Mutational analysis of a nanobody designed against a bacterial acylphosphatase

A tryptophan on a helix of the target, a bacterial acylphosphatase, was the most distinctive residue of the site. It lay beside a leucine and an alanine, close to a strand whose backbone was available for hydrogen bonding. All structures and binding effects described here were computed rather than measured.

Target sequence: MTTAIHCLVRGQVQGVGYRAWCQGEAVTRGLSGWVRNRQSGDVETVLAGPSDIVNEMLAALWSGPAGASVSAVEGTPTEERPRGDFHVRPTV

Starting nanobody sequence: QLQLVESGGGLVQAGGSMRLSCAASGTFIVAPMGWHRQAPGKQRELVAKIFFDDITYDDSVKGRFTISRDNTKNTVYLQMNSLKVEDTAVYYCAARRSPRGDFGYWGQGTQVTVSS

Modelled complex:
């Protein structure tokens, strides 16, 4: 079963390598999607793939790289269906 | 923000079974969710909580109650078997804001009454 989840990651999560860490973890797990910074200070990501793998990645978002301090992870199912690789997108 | 709505409560005879459901609004917190209960004249107590494969039960319900969660949806279930009169309480769905935080989101509760 496959799924796609849109997530917001809150906390001290920008300027600490979070996007690169997120991309690396997603690629290692074979997930599709993207990650970006938001001007709000949040990190925003879409994770798509097998539901069990997406669930593992959702839990992993709480850790992040060394230097990150995650205070919240919020998810919403999305109809977006990213294909192929996992990309870092421009800040919005 | 997050709203939790319980369903499935009611009256059941001792030894019977009942299943509670808790639906969250479209945005969910990736954090532990669970069930608490409050019997008349008593303080509210944790019954069960779940965060992916990490599940905790109160000793009084171990082996009789099963918590589960659809991790791709915002729904948590409590299957209650071998019910006892002492299980009579208002059951609340709750969610934490983080893996280690206090439960910060609460439903309005659903009454479970176990008759002998």
């Amino acid at each position: 079963m496959t799924t796609a989840i849109h997530c917001l990651v809150r906390g001290q999560v920008q300027g600490v390598g979070y996007r690169a860490w997120c991309q690396g973890e997603a690629v290692t797990r074979g997930l599709s999607g993207w990650v970006r910074n938001r001007q709000s200070g949040d990190v925003e990501t879409v994770l798509a793939g097998p539901s069990d793998i997406v669930n593992e990645m959702l839990a992993a978002l709480w850790s992040g790289p060394a230097g990150a301090s995650v205070s919240a992870v919020e998810g919403t199912p999305t109809e977006e269906r990213p294909r192929g690789d996992f990309h870092v997108r421009p800040t919005v | 923000q997050l709203q939790l709505v319980e369903s499935g409560g009611g009256l059941v005879q001792a030894g019977g079974s009942m299943r509670l459901s808790c639906a969250a609004s479209g945005t969910f917190i990736v954090a532990p969710m669970g069930w608490h209960r409050q019997a008349p004249g008593k303080q509210r107590e944790l019954v069960a909580k779940i965060f992916f494969d990490d599940i905790t039960y109160d000793d009084s319900v171990k082996g009789r109650f099963t918590i589960s969660r659809d991790n791709t949806k915002n729904t948590v279930y409590l299957q209650m078997n071998s019910l006892k009169v002492e299980d009579t309480a208002v059951y609340y769905c709750a969610a934490r804001r983080s893996p280690r935080g206090d439960f910060g989101y609460w439903g309005q509760g659903t009454q479970v009454t176990v008759s002998s």

Residues were numbered sequentially along each chain, not by an antibody scheme. In the starting model, CDR1 ran along the strand, with binder Phe28 and Val30 pairing backbone to backbone with target Gly75 and Val73. Phe52 of CDR2 rested on target Asn55, Leu58 and Ala59, while Ser98 and Pro99 of CDR3 met the tryptophan, Trp62. Each design was made from, and compared with, the best one so far, termed the parent.

1. I29F was evaluated for its effect on binding, and the prediction was favorable. This CDR1 side chain lay against target Glu74 before and after, and the broader ring may have covered the glutamate's aliphatic stem better. Binder Phe52 lost its packing with target Asn55, as did binder Ser98 with target Trp62, but the design became the parent.

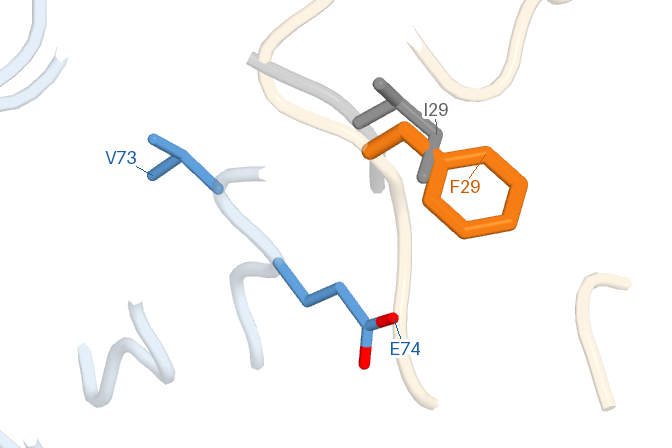
I29F, with the old side chain in gray, the new one in orange and target Val73 and Glu74 in blue. These views use one predicted model apiece and draw its polar contacts as dashes; some don't hold up in repeat predictions, and the text doesn't count them.

2. Put simply, F29K/P99W was predicted to make the nanobody hold the target far less tightly. In the parent, Phe29 contacted target Glu74 and Pro99 contacted target Trp62, whereas the variant could not be placed reliably. Lysine might in principle have paired with the glutamate, but any such benefit did not rescue the design. Neither mutation could be blamed alone, and both were discarded.

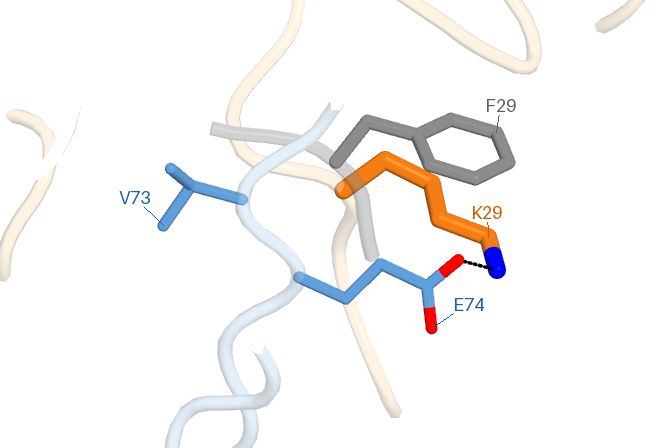
F29K beside target Val73 and Glu74.

3. S98V/P99Y in CDR3 greatly weakened predicted binding. Binder Ser98 had only grazed target Trp62 and Ser71, while Pro99 had sat against the tryptophan. No dependable complex emerged for the variant. Larger side chains may have crowded the indole, or the loop may have needed proline's rigidity. The parent was retained.

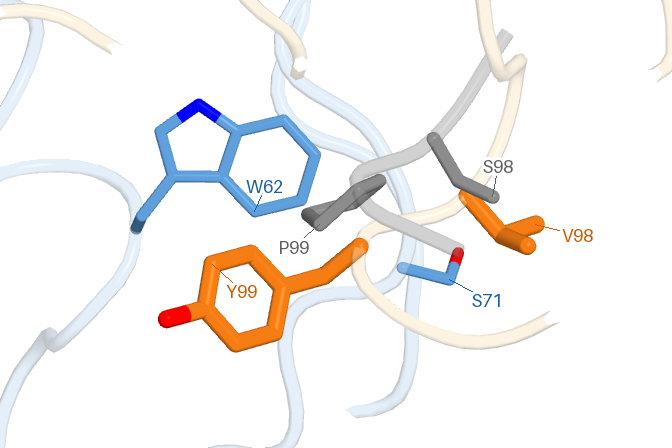
S98V/P99Y with target Trp62 and Ser71.

4. The G26N/V30I form was predicted to perform better than the parent. Binder residue 26 remained at the fringe of target Gly75 and Pro77. Like valine, Ile30 made backbone hydrogen bonds to target Trp62 and Val73 and leaned on Val73, although packing with target Leu58 was absent from this model. These contacts did not explain the gain or assign it to either mutation. Both were carried forward.

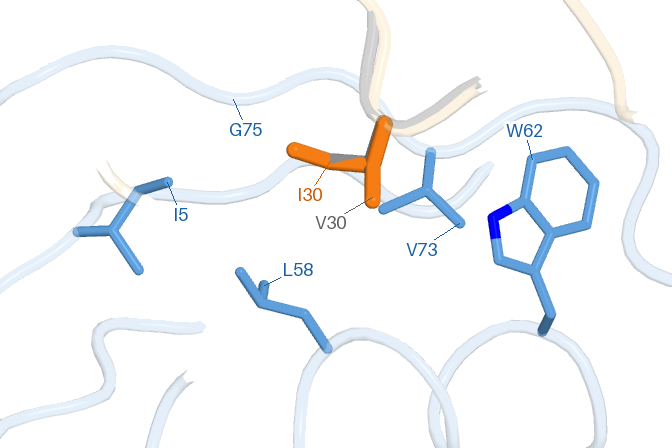
V30I among target Ile5, Leu58, Trp62, Val73 and Gly75.

5. Once F52K was introduced, the modelled interaction weakened sharply. The CDR2 ring had covered target Leu58 and Ala59, and with lysine the binding mode became uncertain. A flexible, charged side chain was probably a poor substitute on this nonpolar stretch of helix, and Phe52 stayed.

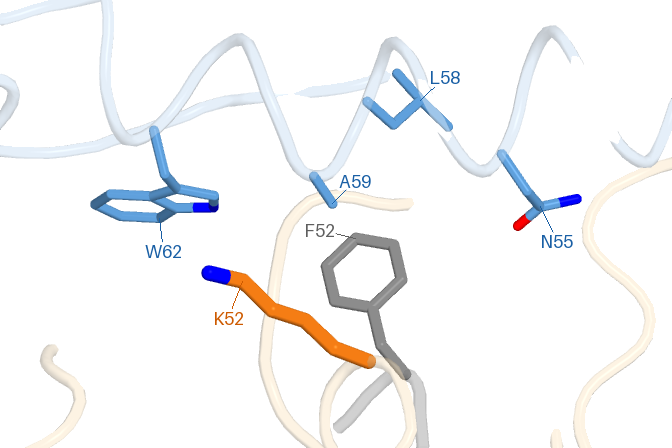
F52K laid onto the parent's pose, with target Asn55, Leu58, Ala59 and Trp62.

6. R96K was examined next and was predicted to enhance binding. Neither arginine nor lysine at this CDR3 position made lasting contact with the target. Elsewhere, binder framework residue Asp70 gained hydrogen bonds to target Ser51 and Asn55. The effect was presumably indirect, perhaps a shift in how the nanobody sat, and this design became the parent.

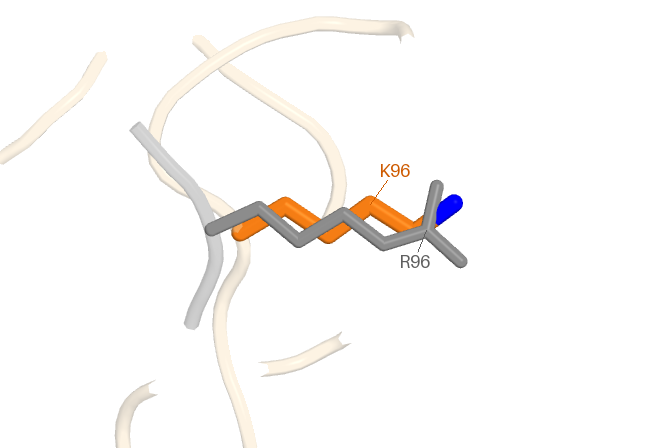
R96K, with no target residue near enough to be drawn.

7. When F29V/R97G was assessed, the computed verdict was strongly unfavorable. Val29 only brushed target Val73 and Glu74, where the ring had packed against the glutamate. Gly97 in CDR3 removed a positive charge from near target Arg10 but scarcely reached target Ser71. Binder Asp70 lost its hydrogen bonds to target Ser51 and Asn55, and binder Asn71 its backbone bond to Asn55. Any relief of repulsion was apparently outweighed, and the pair was dropped.

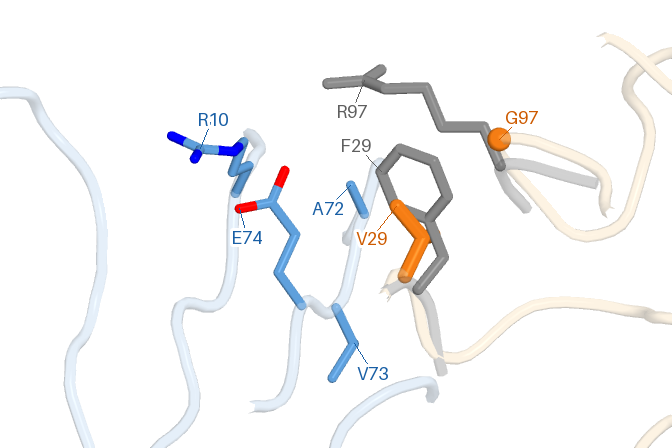
F29V/R97G with target Arg10, Ala72, Val73 and Glu74.

8. In short, F29M/R97L was expected to loosen binding considerably. Met29 still lay against target Glu74, while Leu97 removed the like charge near target Arg10 without forming a stable contact of its own. The bond from binder Asp70 to target Ser51 disappeared. Because position 29 again changed alongside Arg97, the arginine's own contribution remained unresolved. The parent stood.

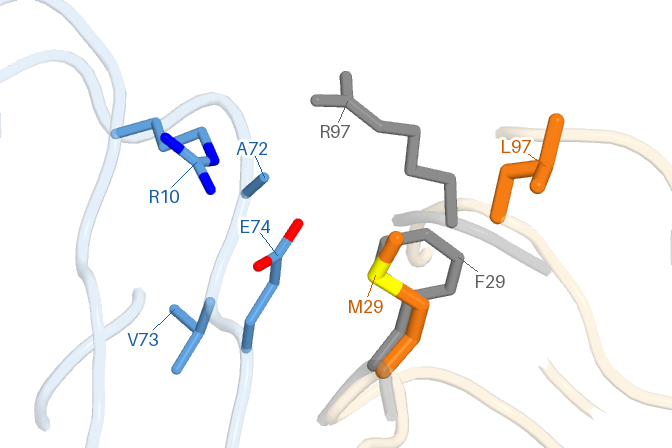
F29M/R97L with target Arg10, Ala72, Val73 and Glu74.

9. T27Y in CDR1 markedly weakened computed binding. Threonine had formed a hydrogen bond with target Thr76, and tyrosine exchanged this for packing against target Glu74. A short polar side chain thus seemed to suit this part of the strand better than added aromatic surface, and Thr27 was kept.

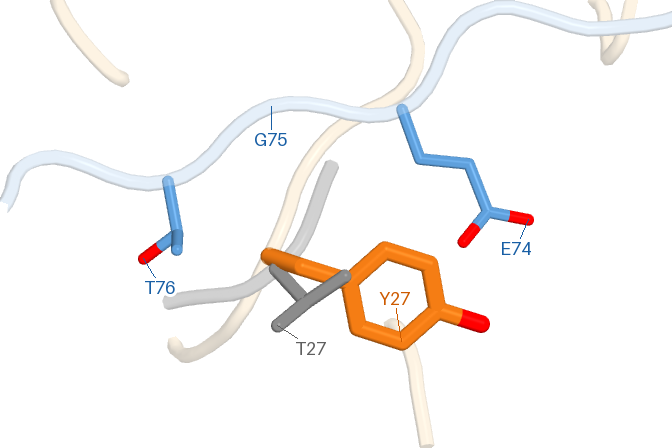
T27Y alongside target Glu74, Gly75 and Thr76.

10. Against the target, the F52V form performed far worse than the parent in the prediction and was set aside. No trustworthy arrangement replaced the one in which Phe52 covered target Leu58 and Ala59. Since valine, like lysine, fared poorly, charge could not be the whole explanation at this position. The reach and flat surface of the ring probably mattered.

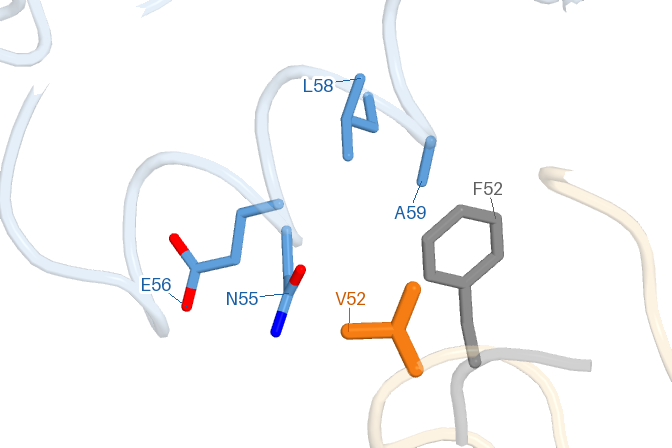
F52V with target Asn55, Glu56, Leu58 and Ala59.

11. With F28L in place, the predicted interaction became much weaker. Binder Phe28 had paired its backbone with target Gly75 while resting on Gly75 and Pro77, and the leucine variant had no well-defined placement. Glycine leaves a strand's surface open to a flat ring, which branched leucine may have been unable to imitate. The mutation was not retained.

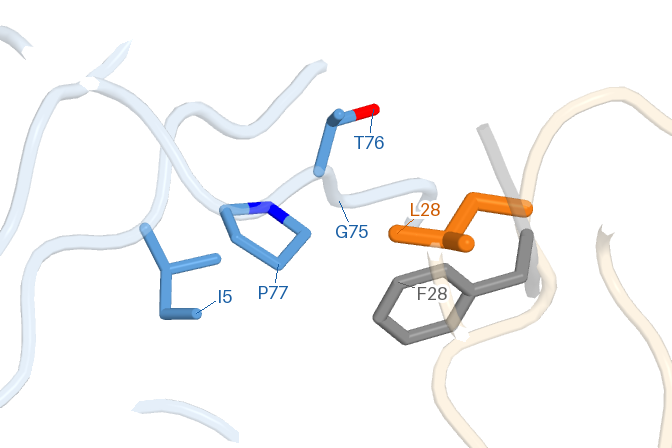
F28L with target Ile5, Gly75, Thr76 and Pro77.

12. F51S/P99A was considered next, and the predicted result was greatly reduced binding. Phe51 of CDR2 and Pro99 of CDR3 had both pressed against target Trp62, and the variant could not be positioned with confidence. Shrinking both side chains plausibly stripped nonpolar cover from the indole, although their separate shares were unknown. The parent was unchanged.

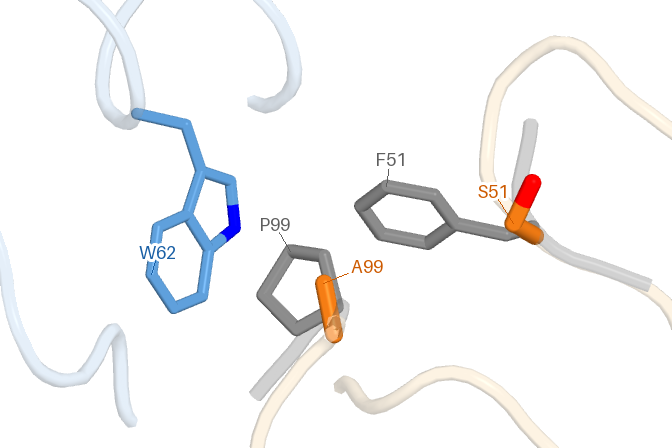
F51S/P99A laid onto the parent's pose, with target Trp62.

13. N26S was evaluated, and the prediction was strongly unfavorable. Both CDR1 side chains merely skimmed target Gly75, Thr76 and Pro77, so local contacts did not account for the difference. Binder Phe52 gained packing with target Asn55, but hydrogen bonds from binder Asp70 to target Ser51 and from binder Asn71 to target Asn55 were lost. Asparagine, which was kept, may have supported the shape of the loop.

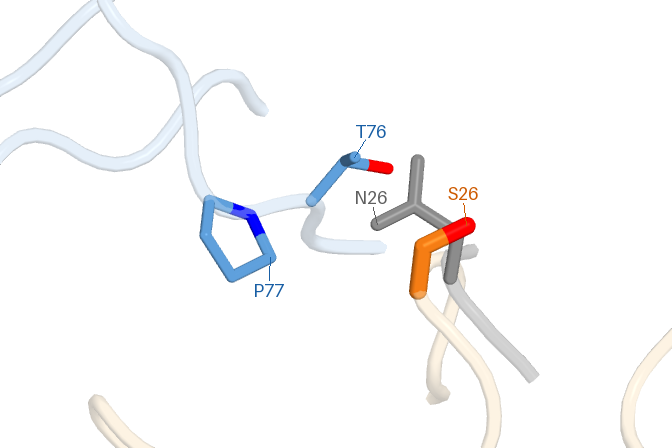
N26S near target Thr76 and Pro77.

14. In plain terms, F29V/S98A made the modelled nanobody adhere much less tightly. Val29 gave up the packing on target Glu74 and hardly reached target Val73, whereas Ala98 settled against target Trp62 more closely than serine had. Binder Phe52 gained contact with target Asn55, and binder Asp70 lost its bond to target Ser51. Loss of the ring was a plausible but unisolated cause, and neither mutation was adopted.

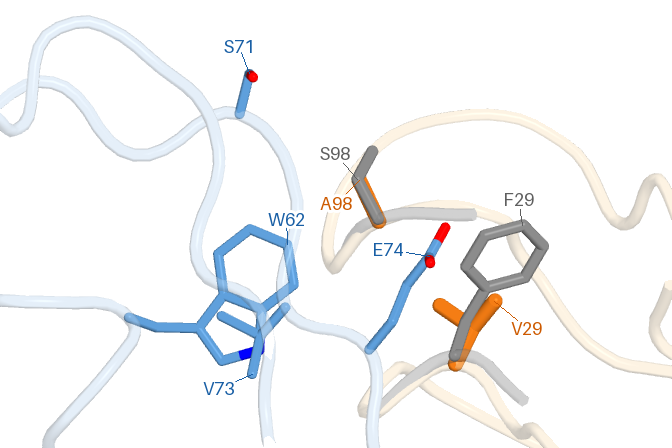
F29V/S98A with target Trp62, Ser71, Val73 and Glu74.

15. F29I, a return to the starting residue, substantially weakened predicted binding. Isoleucine still contacted target Glu74, and binder Phe52 regained target Asn55. However, binder Asp70 lost its bonds to target Ser51 and Asn55, and binder Asn71 its backbone bond to Asn55. This single mutation isolated the value of Phe29, which was retained, and suggested that the ring helped to orient the framework toward the helix.

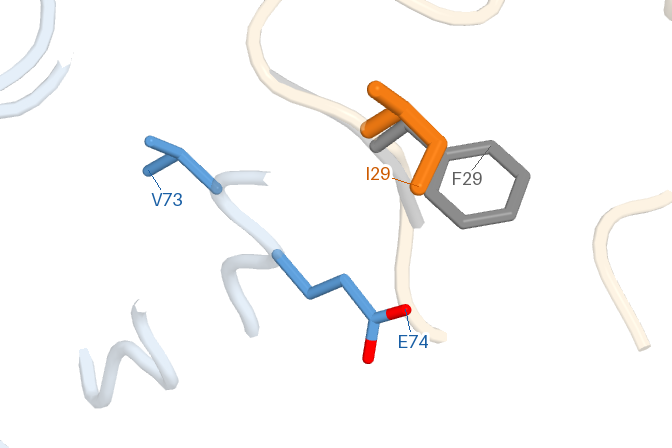
F29I beside target Val73 and Glu74.

16. The T27S/F52S form was computed to fare far worse than the parent and was rejected. Binder Thr27 had bonded to target Thr76, and Phe52 had covered target Leu58 and Ala59, but the variant yielded no reliable complex. Serine preserved a hydroxyl at position 27 and removed the ring at 52. The result agreed with the other replacements of Phe52, though a cost from T27S could not be excluded.

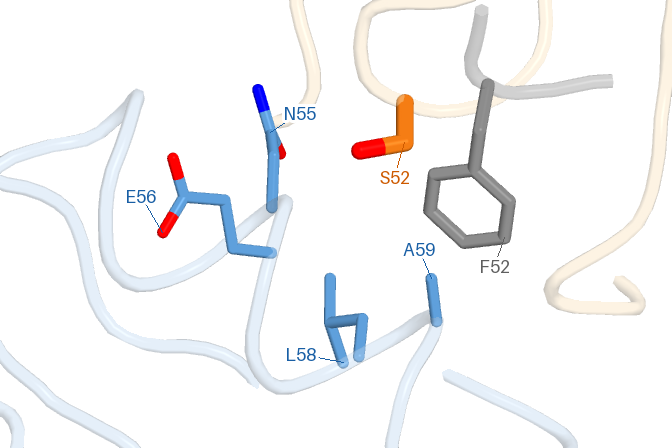
F52S with target Asn55, Glu56, Leu58 and Ala59.

The best design overall was design 6, which carried G26N/I29F/V30I/R96K. It was predicted to bind far better than the starting nanobody, and its interface was modelled with confidence.

Final nanobody sequence: QLQLVESGGGLVQAGGSMRLSCAASNTFFIAPMGWHRQAPGKQRELVAKIFFDDITYDDSVKGRFTISRDNTKNTVYLQMNSLKVEDTAVYYCAAKRSPRGDFGYWGQGTQVTVSS

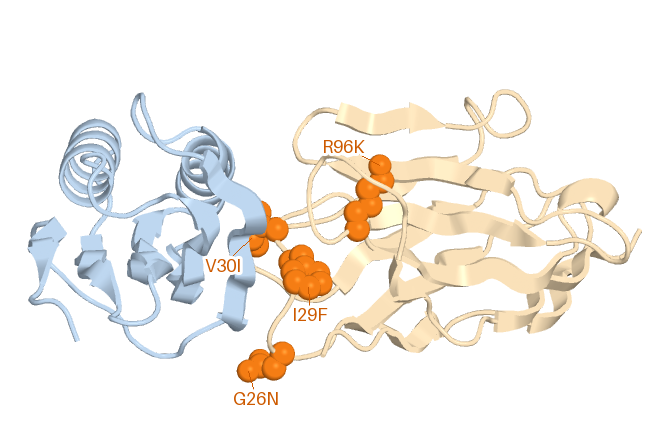
The final complex, with the target in pale blue, the binder in pale orange and the side chains that differ from the start as orange spheres.

Taken together, the predictions favored a binder that paired CDR1 with the target strand while covering the neighboring helix. Along the strand, they preferred a small hydrogen-bonding residue at binder position 27 for target Thr76, phenylalanine at 28 over target Gly75 and Pro77, and phenylalanine at 29 against target Glu74. A branched aliphatic residue appeared to suit position 30, where isoleucine contacted target Leu58, Val73 and Gly75 in the final model. Asparagine was preferred to serine at binder position 26, and lysine to arginine at 96, despite little or no direct contact.

On the helix, the predictions favored an aromatic ring at binder position 52 over target Leu58 and Ala59, with the nonpolar rings of binder Phe51 and Pro99 around target Trp62. The best model also had polar framework residues, Asp70 and Asn71, bonded to target Asn55, with Asp70 reaching target Ser51 as well, although neither was mutated. The changes to avoid were replacing the rings at binder positions 28, 29 or 52 with smaller or nonaromatic side chains, and placing a bulky residue at 27. Replacing Pro99 or Arg97 was also disfavored, but only on the evidence of paired mutations.